Biochemist: The target is a bacterial DUF2848 family protein, or possibly one domain of it: MKELRLKLLKDDVLTPLEFTVRRMVNAGYVGRDRKAVEAHIEELRREGVPPPPFVPILFPVLSNNITADHDIEVIGGKSSGEAEFVLLLDRGRIFVAVGSDHTDREIERHSIVHSKQICGNVLSTTVWDYEDLKPHWDELLLQSWVKPKGSDEEVLYQNAPLATIISAEEIREMVMSKMVDGETDGLVIFSGTVPVLTGEVIYGRYFRSELVDLRLNRKLKCGYNVVELDYLKDLEKIFE

The starting design is a 68-residue minibinder: MTVEEIRARLRQLGEENDMGREDYLELMDQAREVLKEAEEQSDPYKVMYEIANTYTEVQARQEAEAAQ

This is the structural model for those sequences.
């Protein structure tokens, strides 16, 4: 169980929000265009990632993985971020953050559910109230940048309106229908991601995601360094 | 107004160093009205995606030019 110290931005006022994370769920393959989802599954299959048994799919995630830290530790050089919106549910309220489902792309080729457990689930510390976003939800822009290894230059990596993902309410209802006890208080849902602009995954040393509300002229930001653990000799022999 | 005309308008404003979020919002509102009236079988989410990418492209160019 993890305690998050967040800030709710509502009506131009920041107020403290303490949130107890009780359970976490990642959603996957949540694109609204079914043909595009099937094409994405085929792309991943060619790269050795097994297709999911169901689309869209839900994974439980270890609650200790959630973090607002500016560094995450990773194993090896083949991991990457995924920009996502994040729903935090409590007592009928929906709070919205921006985040990243940092994923080990080597383990993903063998097990999607385990690849979600190895790296951090990172989120912004500022959140919005879903009710303020509902009228223009589809227009919100989900963006990300990556710094390639050996570079200080951020490359625009993802840029898509939330119209490309199933709605926040649809994701919430789908997850609620799958909860064995029907309880959603303290539930954190990572939404799934949007396509990359580069056409390929970039293994970076820094990842930043933003959720941009052009109507209300505000942004949520989530950024972190990717720290490869390299302090042991002969690591290549271990990664066999 | 077509999607390509909207994208061209955003780029034109960018060439004049005059593209902002209000221009994007106005043009996006117009795009949504055209899509509703046309009863198109096209993918309206793809249309919104293309317009959003054009906005971000133009914004980045304006910011880079201002930094020179």

Where do they meet?

Structural biologist: The structures are models, so every effect on binding is a prediction rather than a measurement. The binder's second helix faces target Glu139, Leu214 and Arg215. Its third helix runs past target Gln143, Asn159, Ala160 and Pro161, with one end near the target's Arg32 and Asp33.

Biochemist: What happens with glutamate 40 to aspartate, together with tyrosine 49 to tryptophan?

Structural biologist: Predicted affinity rises sharply. Binder residue 40 lies in a loop and makes no lasting target contact in either form. On the third helix, Tyr49 rests against target Ala160 and Pro161, and Trp49 extends that contact to Thr164 and Pro195. The larger ring plausibly covers more nonpolar surface, though the paired mutations cannot be separated. Binder Tyr24 also gains a hydrogen bond to the backbone of target Glu139. This becomes the current lead, with both mutations.

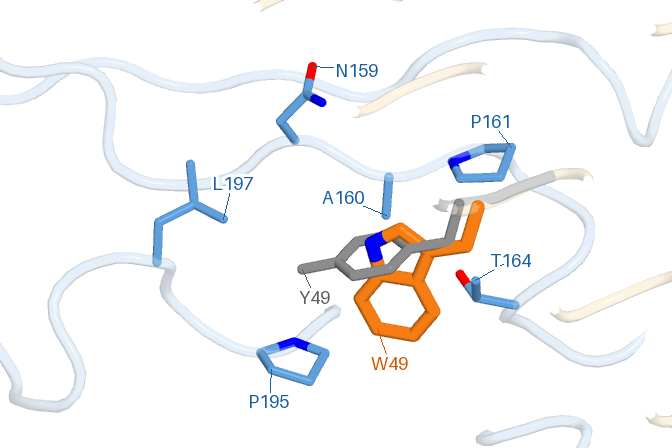
Tyrosine 49 to tryptophan, with the old side chain gray, the new one orange, and target residues including Pro161, Thr164 and Pro195 blue. Throughout, dashed lines are the polar contacts of just the one model drawn; the text follows the consensus of the predictions, so the two can differ.

Biochemist: And threonine 56 to leucine?

Structural biologist: Computed binding goes down steeply. Thr56, on the binder's third helix, hydrogen-bonds to target Gln143 and Asn159. Leucine touches target Leu141, Asn159 and Ala160 but has no hydroxyl, and its extra contact apparently cannot replace those bonds. Thr56 stays.

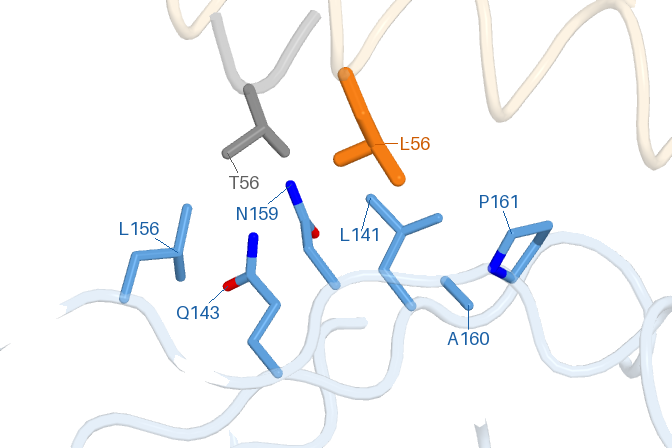
Threonine 56 to leucine, near target Leu141, Gln143 and Asn159.

Biochemist: What about valine 34 to alanine?

Structural biologist: Predicted binding is improved. Neither side chain at this second-helix position holds a contact with the target, so the effect is presumably indirect. Binder Leu25 now meets target Glu139, and binder Trp49 reaches target Val194, while some other contacts lapse. The cause remains unclear, but Ala34 joins the current lead.

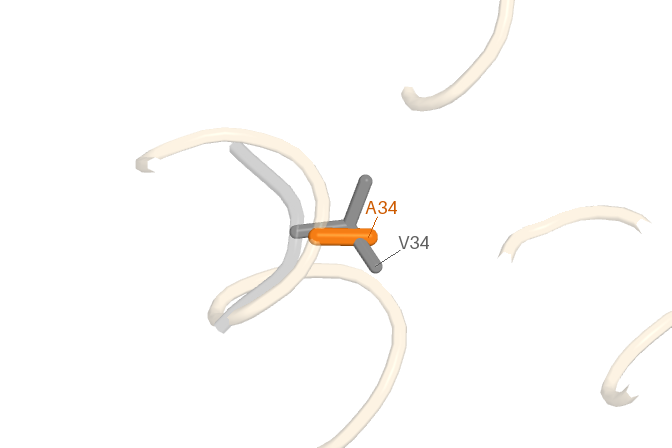
Valine 34 to alanine, with the old binder overlaid on the new pose and no target residue near enough to show.

Biochemist: How does tyrosine 55 to aspartate fare?

Structural biologist: There is a large fall in predicted affinity. Tyr55, on the binder's third helix, lies against target Leu214, whereas aspartate only grazes that residue and Leu141. A short, charged group is probably a poor partner for these leucines. The current lead keeps its tyrosine.

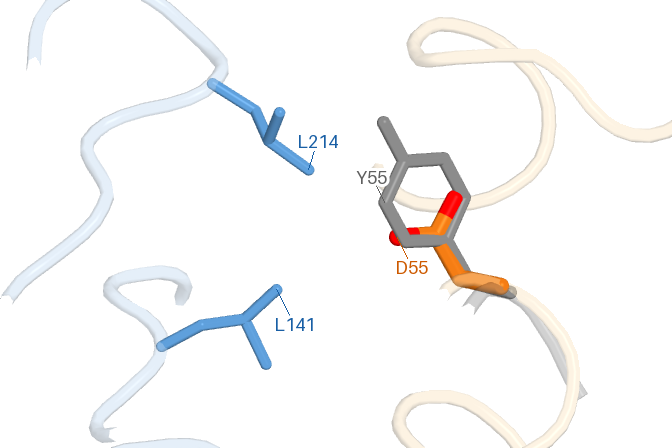
Tyrosine 55 to aspartate, beside target Leu141 and Leu214.

Biochemist: What does leucine 25 to histidine do?

Structural biologist: Predicted binding is greatly reduced. Leu25, on the binder's second helix, nestles against target Glu139, Leu214 and Arg215, while histidine retains only Arg215. The binder shifts, and its Arg21 and Tyr24 lose their hydrogen bonds to the backbone of target Leu214 and Glu139. A flat, polar ring seems to seat this helix less well, so leucine remains.

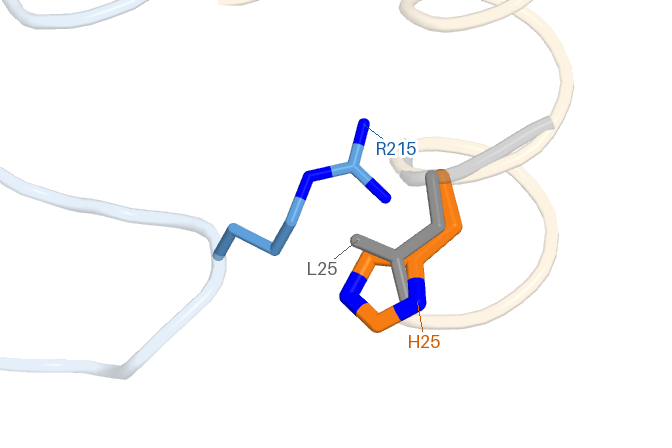
Leucine 25 to histidine near target Arg215, with the old binder overlaid on the new pose.

Biochemist: Suppose we combine arginine 32 to tyrosine with asparagine 53 to leucine?

Structural biologist: Predicted binding is essentially unchanged. The binder's Arg32, on the second helix, gives up a salt bridge to target Asp138, which tyrosine only brushes. On the third helix, Asn53 gives up a hydrogen bond to target Asn159, and leucine makes faint contact with that residue and Leu197. Neither polar link looks essential, although opposing effects could cancel. Neither mutation is kept.

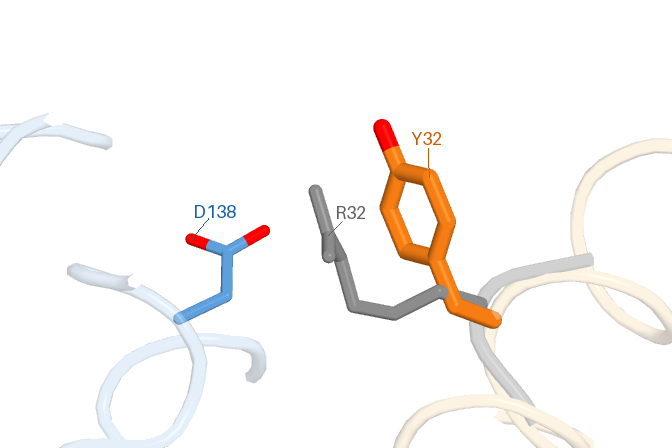
Arginine 32 to tyrosine, next to target Asp138.

Biochemist: And serine 42 to proline?

Structural biologist: Computed binding stays about level. Ser42, at the start of the binder's third helix, hydrogen-bonds to target Asp33, while proline has no persistent target contact. Proline is often tolerated where a helix begins, and the lost bond appears to matter little. The current lead stands.

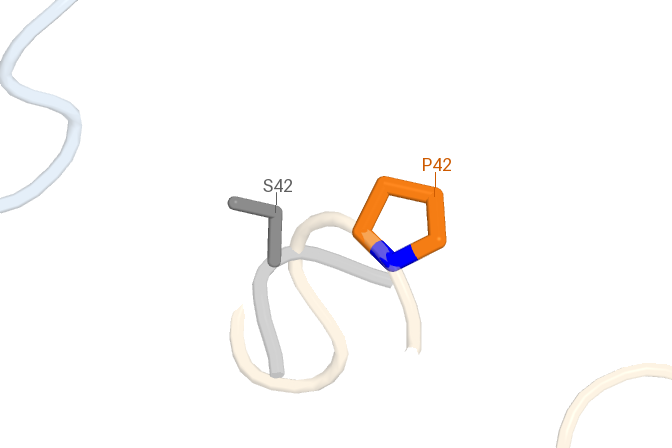
Serine 42 to proline, with the old binder overlaid on the new pose and no target residue within drawing range.

Biochemist: What comes of alanine 52 to glycine plus threonine 56 to asparagine?

Structural biologist: Predicted affinity falls a long way. Ala52, on the binder's third helix, sits against target Pro161 and makes a backbone hydrogen bond to Asn159. With glycine, that bond is gone and only light contact with Pro161 and Leu141 remains. Binder Asn56 still bonds to target Asn159 but misses Gln143. Glycine also tends to destabilize helices, so either mutation could be responsible. Both are set aside.

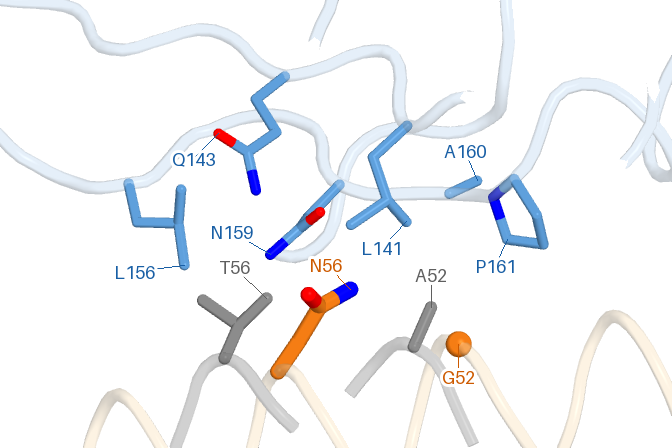
Alanine 52 to glycine and threonine 56 to asparagine, near target Gln143, Asn159 and Pro161.

Biochemist: How about tyrosine 55 to histidine with threonine 56 to isoleucine?

Structural biologist: Computed binding goes down. Binder His55 only skims target Leu141 and Leu214, where tyrosine leans firmly on Leu214. Ile56 is branched like threonine and touches target Leu156 and Asn159, but cannot make the hydroxyl's bonds to Gln143 and Asn159. Binder Asn53 loses its bond to Asn159 too. Both mutations may contribute, and neither carries forward.

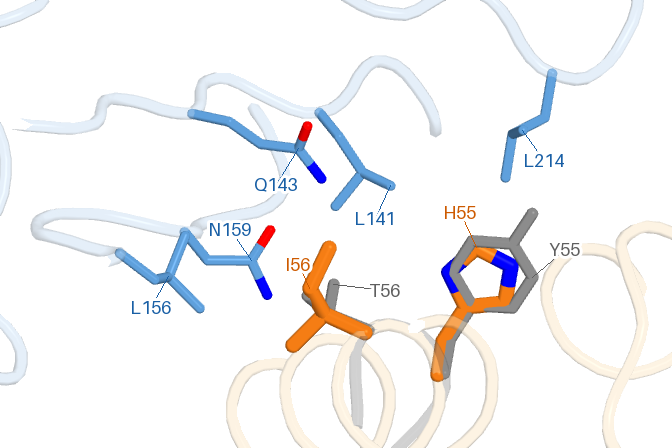
Tyrosine 55 to histidine and threonine 56 to isoleucine, with target Gln143, Leu156, Asn159 and Leu214.

Biochemist: What is the effect of arginine 21 to tyrosine?

Structural biologist: It brings a steep drop in computed binding. Arg21, on the binder's second helix, lies along target Leu214 and hydrogen-bonds to its backbone. Tyrosine touches Leu214 and Arg215 without making that bond. This suggests the position needs a long, flexible donor, and bulk alone is insufficient. Arg21 is retained.

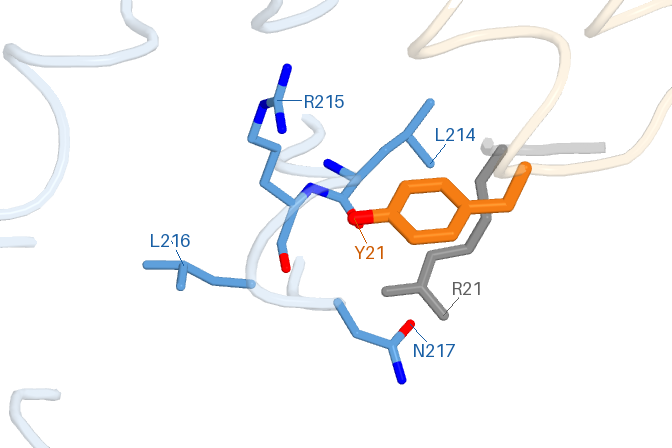
Arginine 21 to tyrosine, alongside target Leu214, Arg215, Leu216 and Asn217.

Biochemist: And methionine 48 to asparagine?

Structural biologist: Predicted binding is reduced. Met48, on the binder's third helix, makes only glancing contact with target Pro161 and Ala163, and asparagine actually sits closer against Ala163, so direct contacts explain little. Nearby, binder Ser42 loses its bond to target Asp33, and binder Asp43 comes close to that same negative charge. Methionine may help position its neighbors, and it stays.

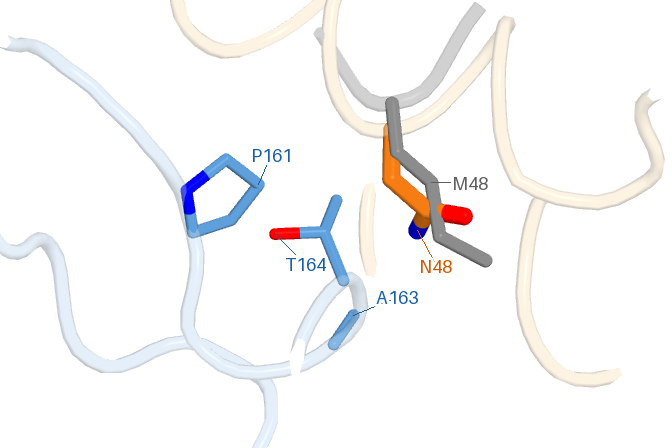
Methionine 48 to asparagine, near target Pro161, Ala163 and Thr164.

Biochemist: What about alanine 52 to leucine alongside tyrosine 55 to phenylalanine?

Structural biologist: Predicted affinity falls markedly. Binder Leu52 touches target Leu141, Asn159, Ala160 and Pro161, but alanine's backbone bond to Asn159 disappears. Phe55 keeps tyrosine's contact with target Leu214. On the second helix, binder Tyr24 and Leu25 ease away from target Glu139. Crowding by leucine is a plausible cause, though the missing tyrosine hydroxyl could also matter. The current lead takes neither mutation.

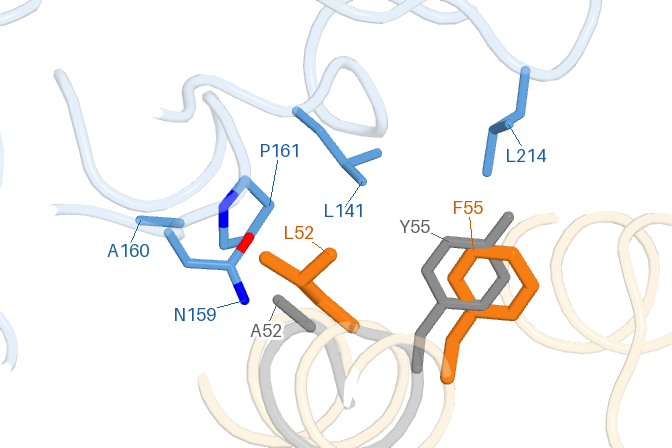
Alanine 52 to leucine and tyrosine 55 to phenylalanine, facing target Leu141, Asn159, Pro161 and Leu214.

Biochemist: How does aspartate 29 to serine do when paired with tyrosine 45 to glycine?

Structural biologist: Computed binding goes down with this pair. Asp29, on the binder's second helix, forms a salt bridge with target Arg215 but also sits near the like charge of Glu139. Serine has neither interaction. On the third helix, glycine gives up Tyr45's contact with the target's Arg32 and Asp33. Losing that ring and loosening the helix could explain the result, but this design cannot apportion the cost. It is not adopted.

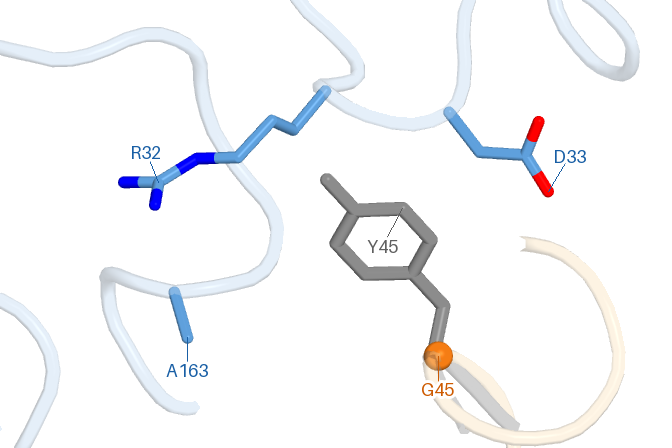
Tyrosine 45 to glycine, near target Arg32, Asp33 and Ala163.

Biochemist: And aspartate 29 to arginine?

Structural biologist: Predicted affinity rises. Binder Arg29 forms no lasting target contact, so both the salt bridge to target Arg215 and the repulsion from Glu139 vanish. Relief of that repulsion may outweigh the lost bridge, and a positive charge may suit the acidic Asp138 and Glu139 from a distance. Serine removes the repulsion too, which hints that Gly45 is the liability in the previous design. Arg29 enters the current lead.

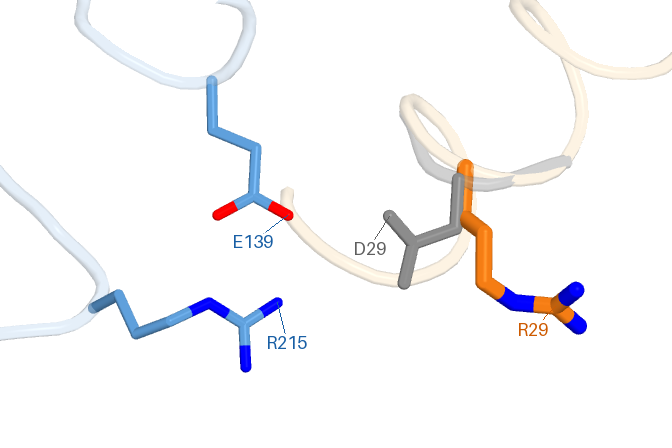
Aspartate 29 to arginine, with target Glu139 and Arg215.

Biochemist: What happens with leucine 25 to glutamate?

Structural biologist: Predicted binding is much reduced. Binder Glu25 gains a salt bridge to target Arg215, but leucine's snug contact with Glu139 turns into a meeting of like charges. Taken with the histidine result, this suggests the spot prefers a nonpolar side chain against the carbon portions of these charged residues. Leu25 stays.

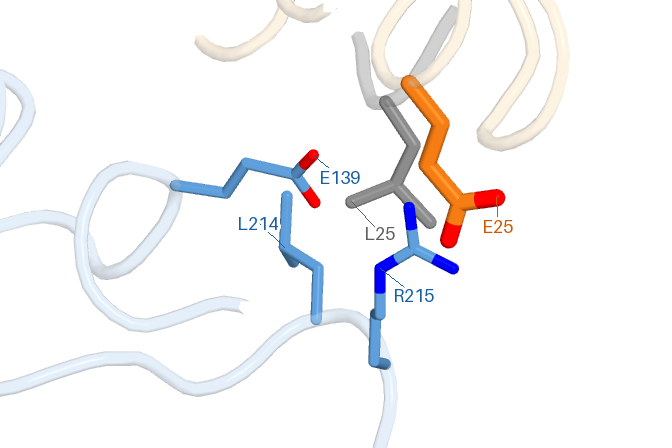
Leucine 25 to glutamate, beside target Glu139, Leu214 and Arg215.

Biochemist: How about methionine 48 to alanine?

Structural biologist: Predicted affinity falls. Methionine and alanine both just brush target Pro161, Ala163 and Thr164, so those contacts offer no explanation. As with asparagine here, the binder's Arg32 rests less closely against target Asp138. A long nonpolar side chain may support the surrounding structure, and the current lead keeps Met48.

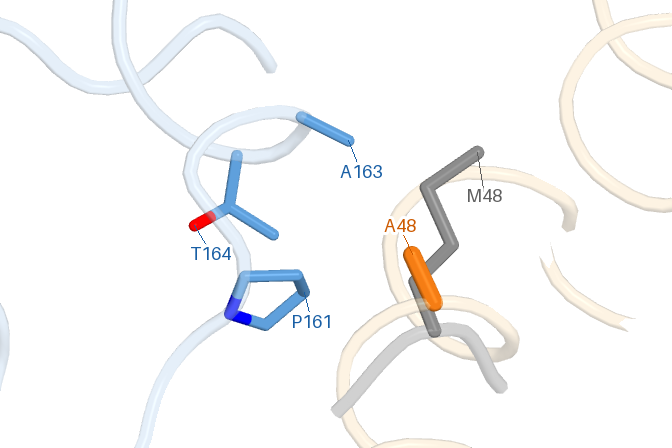
Methionine 48 to alanine, facing target Pro161, Ala163 and Thr164.

Biochemist: What of tyrosine 24 to histidine with asparagine 53 to tryptophan?

Structural biologist: Computed binding goes down substantially. Tyr24, on the binder's second helix, touches target Leu214 and hydrogen-bonds to the backbone of Glu139. The shorter histidine contacts Leu141 and Leu214 but lacks that bond. Binder Trp53 merely grazes target Asn159, losing asparagine's bond. The earlier design with Leu53 tolerates that loss, so suspicion falls on His24, although tryptophan's bulk could also hurt. Neither is kept.

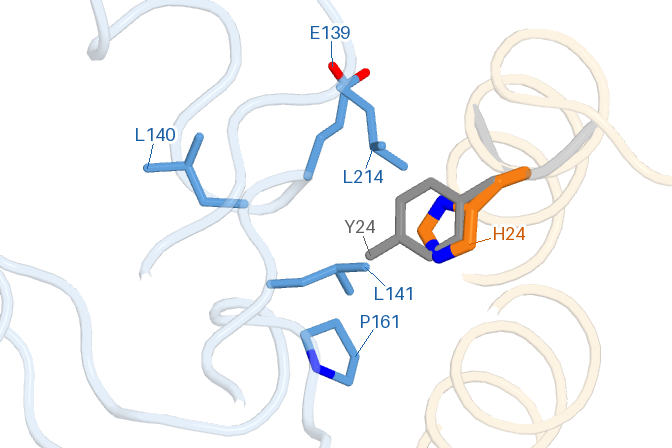
Tyrosine 24 to histidine, near target Glu139, Leu141 and Leu214.

Biochemist: And arginine 32 to glutamine?

Structural biologist: Predicted affinity hardly moves. The binder's salt bridge to target Asp138 becomes a neutral hydrogen bond to the same residue. As the design with tyrosine here also suggests, a positive charge seems optional at this position. The current lead is unchanged.

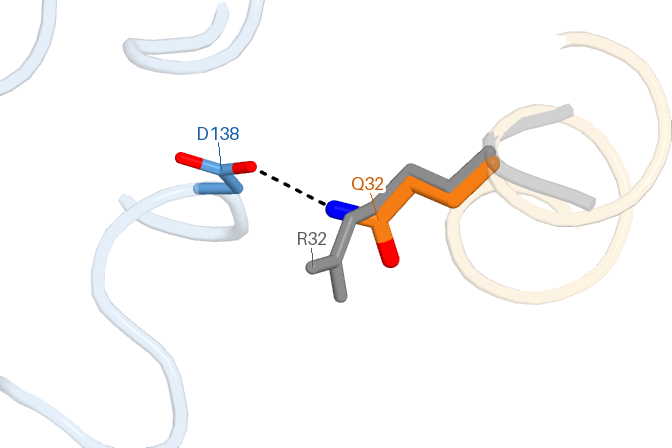
Arginine 32 to glutamine, beside target Asp138.

Biochemist: Which design is best overall?

Structural biologist: The one combining aspartate 29 to arginine, valine 34 to alanine, glutamate 40 to aspartate and tyrosine 49 to tryptophan. Its predicted binding is greatly improved over the start, and its interface is modeled with confidence.

Its sequence is: MTVEEIRARLRQLGEENDMGREDYLELMRQAREALKEAEDQSDPYKVMWEIANTYTEVQARQEAEAAQ

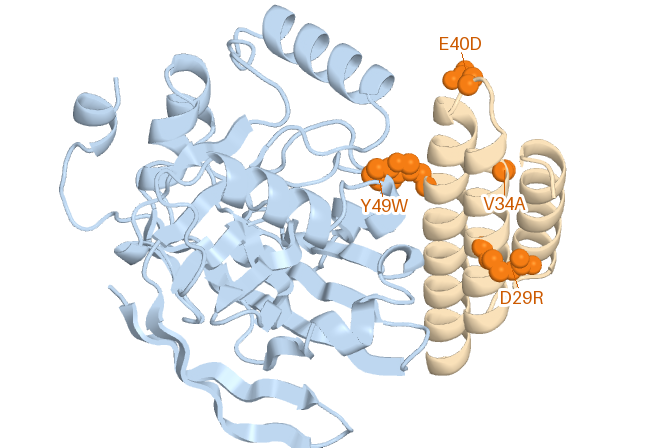
The whole final complex, with the target pale blue, the binder pale orange, and side chains that differ from the start shown as orange spheres.

Biochemist: So what does this target want from a binder?

Structural biologist: On the binder's second helix, the predictions favor a long donor like Arg21 for the backbone of target Leu214, and a nonpolar Leu25 against Glu139 and Arg215. Tyr24, reaching the backbone of Glu139, probably matters too. Arginine is preferred to aspartate at 29, and alanine to valine at 34, though neither contacts the target steadily.

On the third helix, they favor Thr56, whose hydroxyl links target Gln143 and Asn159, and Tyr55 against Leu214, along with the long, nonpolar Met48. Paired mutations also point to a broad Trp49 spanning target Ala160, Thr164 and Pro195, a compact Ala52 against Pro161, and Tyr45 against the target's Arg32 and Asp33. Binder positions 32 and 42, and perhaps 53, look more forgiving.

The predictions argue against acidic side chains near target Glu139, even when they bridge to Arg215, and against charge facing Leu214 from binder position 55. They also disfavor glycine in the third helix, and extra bulk that sacrifices the hydrogen bonds at binder positions 21 or 56.